Mutations in a minibinder against a Nocardia Wbl-type protein

The target is a 4Fe-4S Wbl-type domain-containing protein from Nocardia.

Target sequence, possibly a single domain of the protein: MTSDWRHSAECRDAEDPELWWPVSADDPATQARRACHGCVVRKECAVAALREGHSAGIWAGFRLPEEKGALRAYAEAEALPTSHCACGRTIVHAGRLRQSKCAACRLGLIDDTEVREHIIALSRAGLDHTLIGELADVSRRTVGRIARGETEGVKPEIAHRIMSIHVPDQLGCCDGEA

Starting minibinder, 78 residues: QEITEEEFDKLFKRWYKIKEKVLDKLSAPDASEEAKKAAEEFEEESDKDYNDPDFVKQSLKQLKLLVKEFGLDVDLNQ

Predicted complex (target, then binder):
Amino acid sequence: MTSDWRHSAECRDAEDPELWWPVSADDPATQARRACHGCVVRKECAVAALREGHSAGIWAGFRLPEEKGALRAYAEAEALPTSHCACGRTIVHAGRLRQSKCAACRLGLIDDTEVREHIIALSRAGLDHTLIGELADVSRRTVGRIARGETEGVKPEIAHRIMSIHVPDQLGCCDGEA
Amino acid sequence: QEITEEEFDKLFKRWYKIKEKVLDKLSAPDASEEAKKAAEEFEEESDKDYNDPDFVKQSLKQLKLLVKEFGLDVDLNQ
């Protein structure tokens, strides 16, 4: 699995290989970095660069030596030790810290599927995210992020407040308190 | 450099509280278009896995810059 990765690298057959070897400290190396960001073997490139000790050029989208810390963080992300949280999520252990719980459990988050479905139902009934947020005392940003599936879970008190909003079933009836 | 899980838990919870307050203010309906764009860019650049202490420390630095740039009323020393 090792040296075979070089045959798949975006830079291997590039028409202008010098793009990966900027001369000026001020050269942003934009084309090379963009190619590296789309490279299917970007991770292997980063690992090899650390192992081989390169001190110049663009490796995995990072310019050495200036960005060696960032390259190391990237290279180590997929090779980092993992374990399982009690909730079933995978914990990735960054640095030397061995963590006992995932980020969602650290925040006390619960599954947000039911809340997301409720927000969607409220929206279909005509309530926008601003109004939903006002009724639940939750920011419109949080309501929107849950609705779009951008959250890893929801705090129980927020879930309770949103689920307490009744979906209007009497279409055309707007008698509530306002 | 080396952080205990207890120290990280405190750092992480402080960061999350500040992040949510800052992003809520920048995304408020009456916020400027520049503020709303900055909130969107901050969220697009964030790593979804928040278990990295270096990410959290870097993210706090970015949040402090946003508070200064937009004059937000957010207590950074909670």

All structures and outcomes described here are computed predictions, and none is an experimental measurement.

The first design carries the binder mutation N51D, which leaves predicted binding about the same. In the loop after helix 2, Asn51 lies against target Gln99 and hydrogen-bonds to it through its own backbone. Asp51 loses the packing as the binder shifts, but keeps the hydrogen bond, which needs no particular side chain. The starting sequence remains the working design.

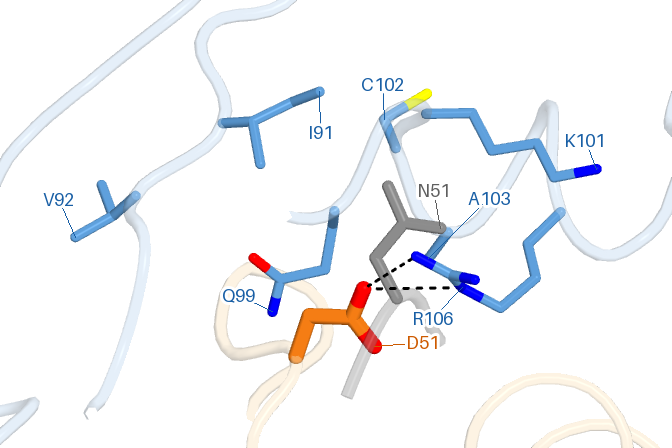
N51D, with the old side chain in gray, the new one in orange and target residues, including Ile91, Gln99 and Ala103, in blue. Throughout, dashed lines are the polar contacts of just the one model drawn; a bond that most other predictions lack is treated as absent in the text.

S27T, at the end of helix 1, also has a neutral predicted effect. Ser27 only grazes target Arg140 and Arg141, whereas the backbone of Thr27 hydrogen-bonds to Arg140. Elsewhere, binder Glu43 loses its salt bridge with target Arg145, so gain and loss may cancel. The mutation is not kept.

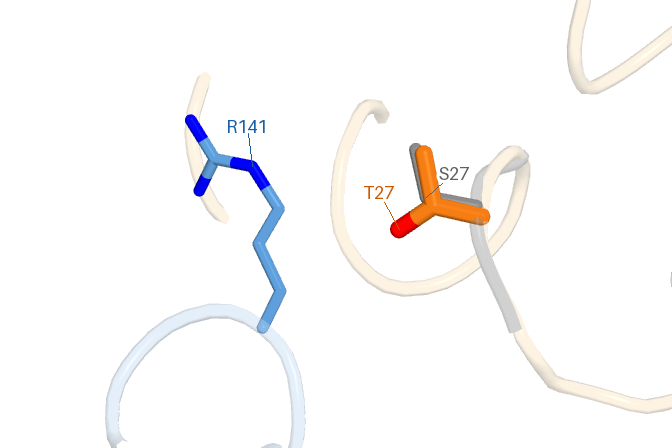
S27T beside target Arg141, with the old binder laid onto the new pose.

Together, T4V, E5V, F8H and Y16L are predicted to weaken binding greatly. In the working design, Thr4, just ahead of helix 1, brushes target Leu97. Within the helix, Glu5 hydrogen-bonds to target Ser100 and pairs with Arg106, Phe8 rests on target Leu97, Gln99 and Arg106, and Tyr16 lies against target Leu107. The variant cannot be placed reliably on the target, so its contacts are unknown. Removing an acid and making a nonpolar ring more polar could both be costly, but no single mutation can be blamed. All are discarded.

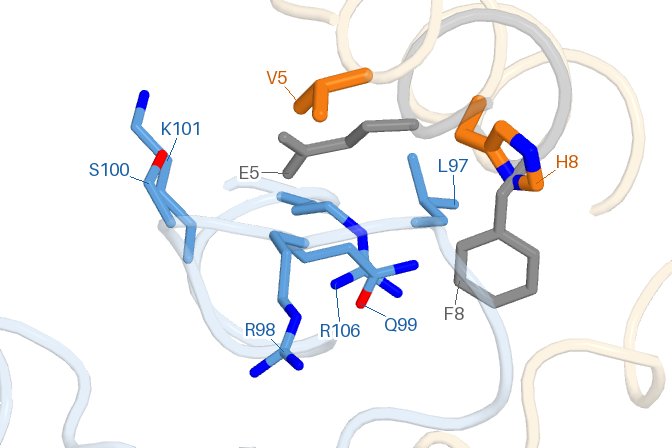
E5V and F8H with target Leu97, Gln99, Ser100 and Arg106.

Y16L alone gives a poorer predicted binder, though the drop is smaller than with the four mutations combined. Leu16 still meets target Leu107, but binder Asp24 loses its salt bridge with target Arg141, and binder Pro29 comes away from target Arg140. The shorter, wholly nonpolar side chain may seat the far end of helix 1 less well. The working design keeps Tyr16.

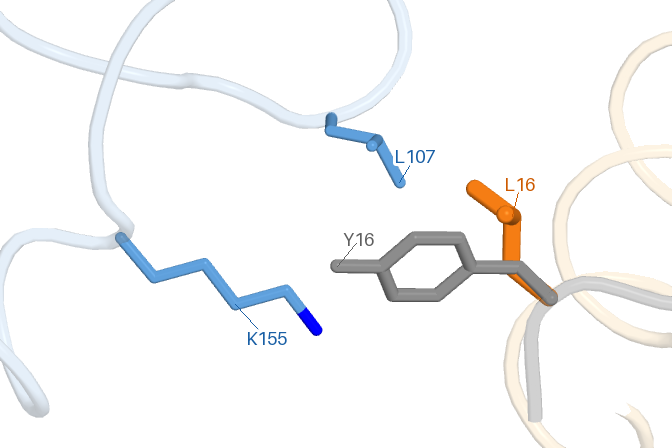
Y16L with target Leu107 and Lys155.

D49Y, at the end of helix 2, is predicted to strengthen binding. Asp49 scarcely reaches target Val92, and Tyr49 makes no consistent contact in this model, so direct contacts do not explain the gain. The binder shifts, and its Asp47 forms a salt bridge with target Arg145, although its Lys36 approaches the like-charged target Arg140 and its Asn51 stops packing against target Gln99. The benefit may come from this repositioning. The variant becomes the working design.

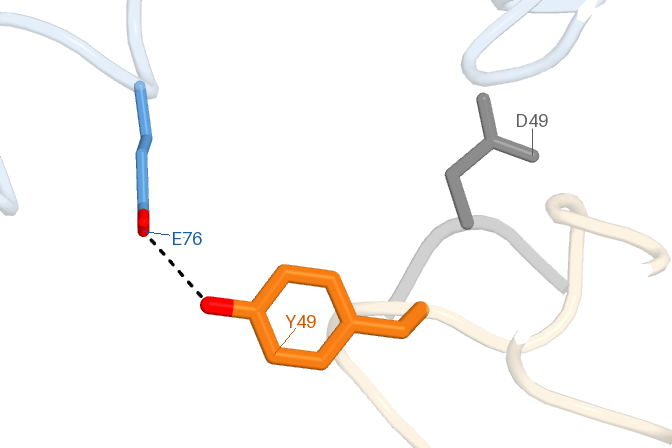
D49Y and target Glu76, with the old binder laid onto the new pose.

Adding E5Q and E43M has a negative predicted effect. Gln5 hydrogen-bonds to target Gln99 but lacks the bonds of Glu5 to target Ser100 and Arg106. In helix 2, Met43 only skims target Arg141 and Arg145, with which Glu43 forms salt bridges. The binder moves, and new hydrogen bonds from its Asn51 to target Val92 and Arg106 apparently fail to compensate. Each mutation removes an acid facing arginine, a plausible cause, although their shares cannot be separated. Neither is retained.

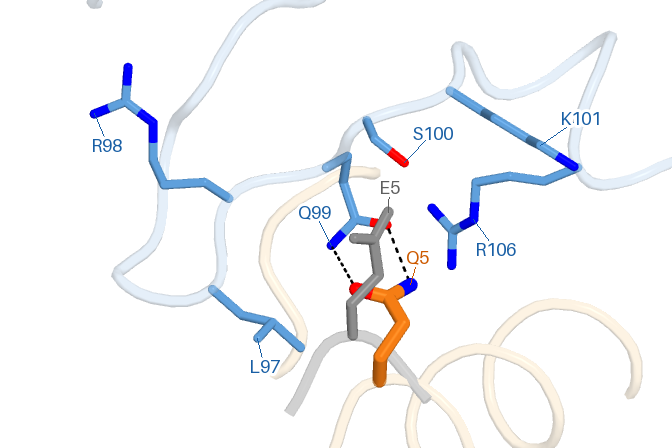
E5Q with target Gln99, Ser100 and Arg106.

The design with E5A, K13G, Y16K and E43A underperforms by a wide margin in silico. No dependable placement emerges, leaving only the old contacts as a guide. Alanine cannot form the salt bridges of Glu5 or Glu43. Glycine removes the Lys13 side chain that lies against target Arg106 and tends to destabilize helices, while Lys16 replaces the ring on target Leu107 with a positive charge near a basic surface. Any of these could contribute, and the working design is unchanged.

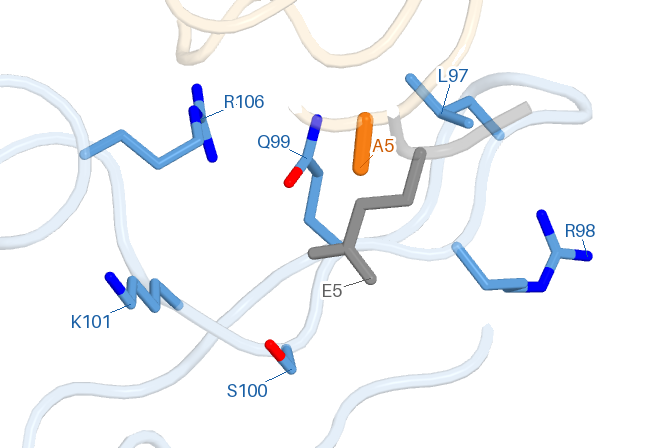
E5A with target Gln99, Ser100, Lys101 and Arg106.

E5H, F8Y, D24Y and E43L are predicted to diminish binding sharply. Besides replacing Glu5 and Glu43, this set removes Asp24 of helix 1, which hydrogen-bonds to target Ser139 and pairs with Arg141. It also adds a hydroxyl to the ring that rests on target Leu97. The new contacts are too uncertain to read, but the loss of acids facing target arginines is a reasonable explanation. The set is dropped.

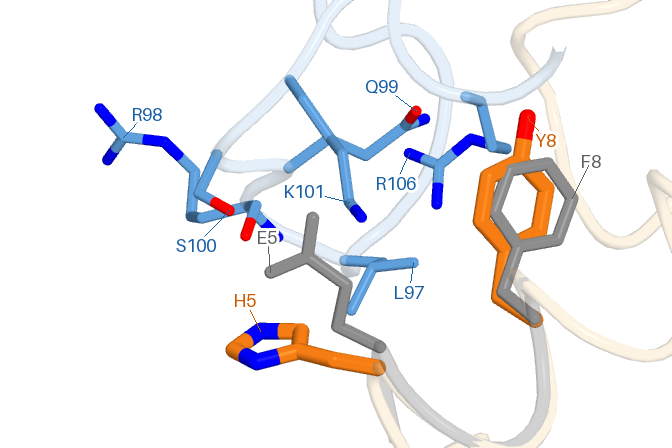
E5H and F8Y with target Leu97, Gln99, Ser100 and Arg106, the variant laid onto the earlier design's pose.

Combining F12I, A38V, Y50Q and N51D yields a better predicted binder. In helix 1, Ile12 covers target Ala103, Arg106 and Leu107 as Phe12 does, so this patch does not seem to need a ring. In helix 2, Val38 reaches target Arg34, where the smaller Ala38 has no lasting contact, and binder Glu41 gains a salt bridge with the same arginine. In the loop, Gln50 stays against target Ala103 but gives up the hydrogen bond of Tyr50 to target Glu152. Asp51 keeps the backbone bond to target Gln99, and adds packing on target Ile91 and a hydrogen bond to the backbone of Ala103.

Elsewhere, binder Tyr16 now touches target Lys155, binder Lys36 is no longer close to target Arg140, and binder Glu2 loses its salt bridge with target Arg96. N51D alone is neutral in the starting design, so the gain cannot be assigned to it or to any other single mutation. All four enter the working design.

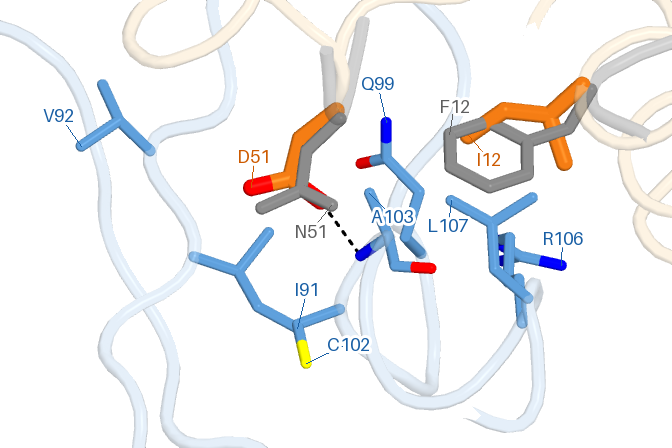
N51D and F12I with target Ile91, Gln99, Ala103, Arg106 and Leu107, the old binder laid onto the new pose.

With E2L, E5Y, D9E and E20F, the predicted effect is strongly negative. In the working design, Glu2 in the N-terminal loop lies against target Arg96. Along helix 1, Glu5 bonds to target Ser100 and Arg106, Asp9 pairs with target Lys101 and Arg106, and Glu20 pairs with target Arg141. The variant has no trustworthy modelled position. D9E preserves its charge, but the other mutations exchange acids for bulky neutral groups, which probably suit this basic surface poorly. None is carried forward.

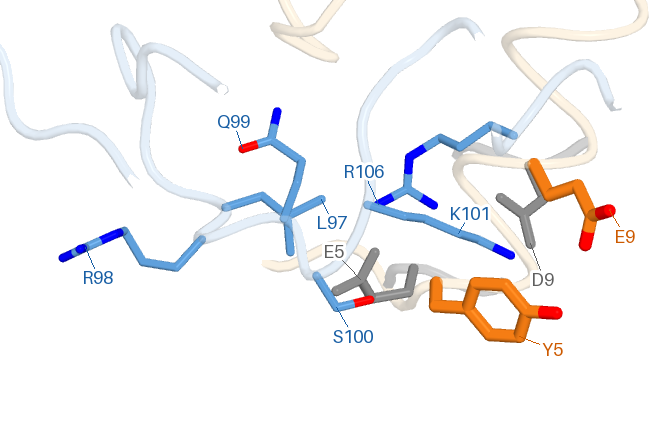
E5Y and D9E with target Ser100, Lys101 and Arg106, the variant laid onto the earlier design's pose.

S27T with D47N performs about as well as the working design in silico. Thr27 keeps the packing that Ser27 now has on target Arg141 and adds a backbone hydrogen bond to Arg140. In helix 2, Asn47 loses the salt bridge of Asp47 and only brushes target Arg145 and Glu150. The changes may offset each other, or both may matter little. The pair is not adopted.

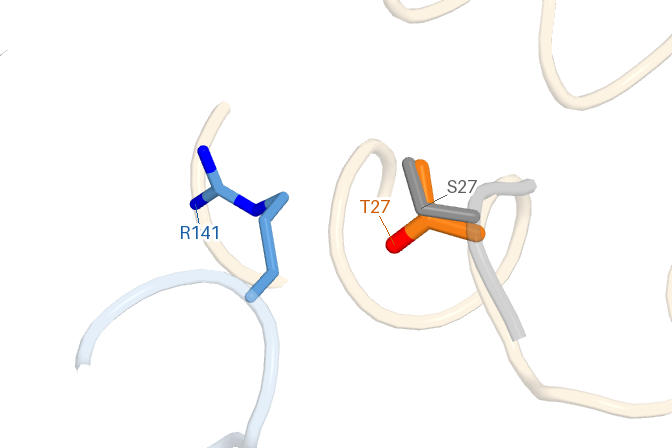
S27T beside target Arg141.

Y16E with D47N is predicted to boost binding. Tyr16 lies against target Leu107 and Lys155, whereas Glu16 keeps the leucine contact and forms a salt bridge with the lysine. Glutamate seems to suit this mixed site because its methylene groups can pack while its carboxylate meets the positive charge. Asn47 again gives up the salt bridge to target Arg145, making position 16 the likelier source of the gain. Both mutations join the working design.

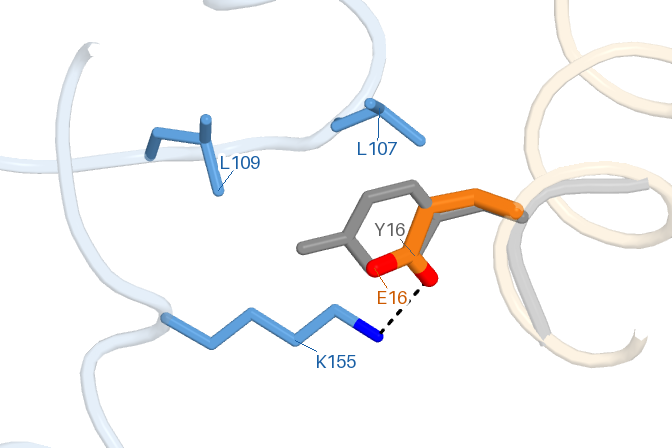
Y16E with target Leu107, Leu109 and Lys155.

Q58Y and L65D, both in helix 3, give a poorer predicted binder. Gln58 lies against target Glu66 and Glu67, while Tyr58 leaves Glu66, keeps Glu67, and packs and hydrogen-bonds with target Arg33. Leu65 touches target Asp26 and Pro28, but Asp65 retains only the proline, perhaps because the aspartates repel each other. Binder Glu41 also loses its salt bridge with target Arg34, and packing loosens at binder Glu2 and Glu5. The pair is discarded.

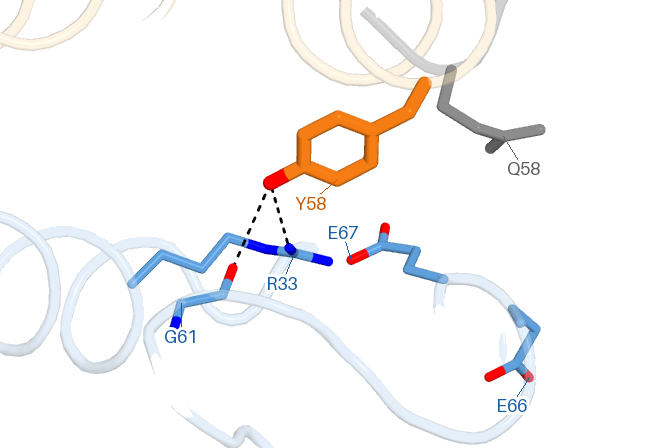
Q58Y with target Arg33, Gly61, Glu66 and Glu67.

On its own, Q58Y also underperforms in silico. Tyr58 rests only on target Glu67, without the Glu66 contact that glutamine makes. The rigid ring may fit this loop less well than a flexible amide, and L65D is not needed to produce a loss. Gln58 stays.

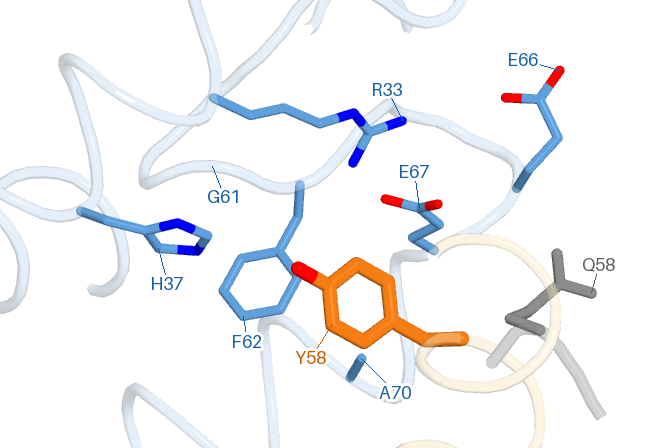
Q58Y among target Arg33, Phe62, Glu66 and Glu67.

The single mutation D9Q is predicted to weaken binding greatly. Asp9 forms salt bridges with target Lys101 and Arg106. Neutral Gln9 packs against Arg106 and hydrogen-bonds to its backbone, but cannot pair with either charge. Binder Glu5 also loses contacts with target Ser100, and binder Glu2 leaves target Arg96, suggesting that the acid at position 9 holds the start of helix 1 in place. Asp9 is retained.

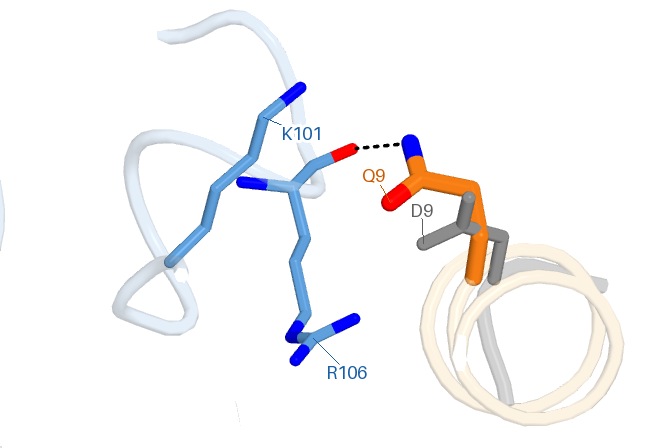
D9Q with target Lys101 and Arg106.

The reversion E16Y has a negative predicted effect. Tyr16 packs against target Leu107 and Lys155, but the salt bridge of Glu16 is gone. Because Asn47 is present in both designs, the comparison isolates position 16 and supports charge pairing as the reason for the earlier gain. Glu16 is kept.

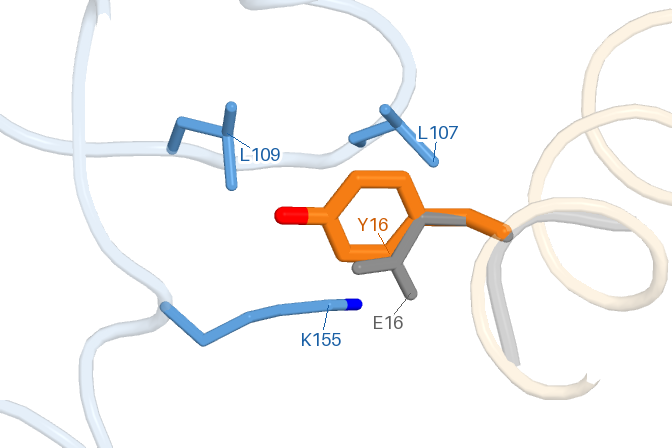
E16Y with target Leu107, Leu109 and Lys155.

The best design overall carries F12I, Y16E, A38V, D47N, D49Y, Y50Q and N51D. It is a far better predicted binder than the starting design, and its interface is modelled with confidence.

Final sequence: QEITEEEFDKLIKRWEKIKEKVLDKLSAPDASEEAKKVAEEFEEESNKYQDDPDFVKQSLKQLKLLVKEFGLDVDLNQ

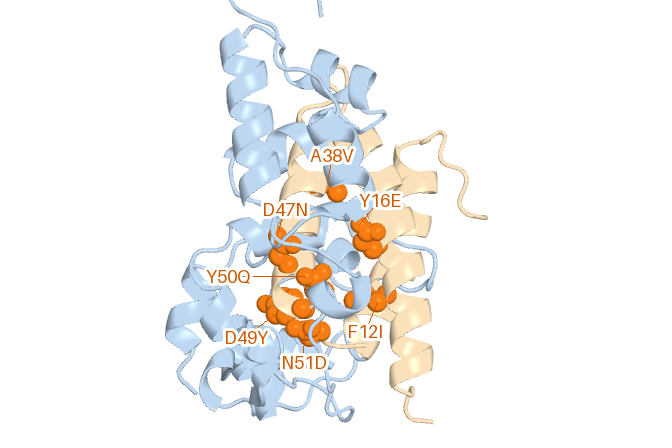
The final complex, with the target in pale blue, the binder in pale orange and side chains that differ from the start as orange spheres.

The predictions favor a binder that presents acids to the target's lysines and arginines. The clearest evidence, from single mutations, is for Asp9 against target Lys101 and Arg106 and for Glu16 against target Lys155. Binder Glu5 engages target Ser100 and Arg106, binder Glu20 and Asp24 pair with target Arg141, and binder Glu43 pairs with target Arg141 and Arg145. Every design that replaces one of these acids fares worse, although they are changed only in combinations. Not every salt bridge is needed, as that of binder Asp47 appears dispensable.

Between the charges, the models favor nonpolar packing by binder Phe8 on target Leu97, Ile12 on target Ala103 and Leu107, and Val38 on target Arg34. In the final complex, binder Tyr49 lies against target Phe62, Ala70, Ala73 and Tyr74, a patch suited to an aromatic ring, though these contacts are not seen when the mutation is first made. Polar residues add to the interface, with binder Asp51 bonding to target Gln99 and Ala103, and binder Gln58 resting on target Glu66 and Glu67. The predictions argue against neutralizing Asp9, placing leucine or tyrosine at position 16, placing tyrosine at position 58, and removing several interface acids at once.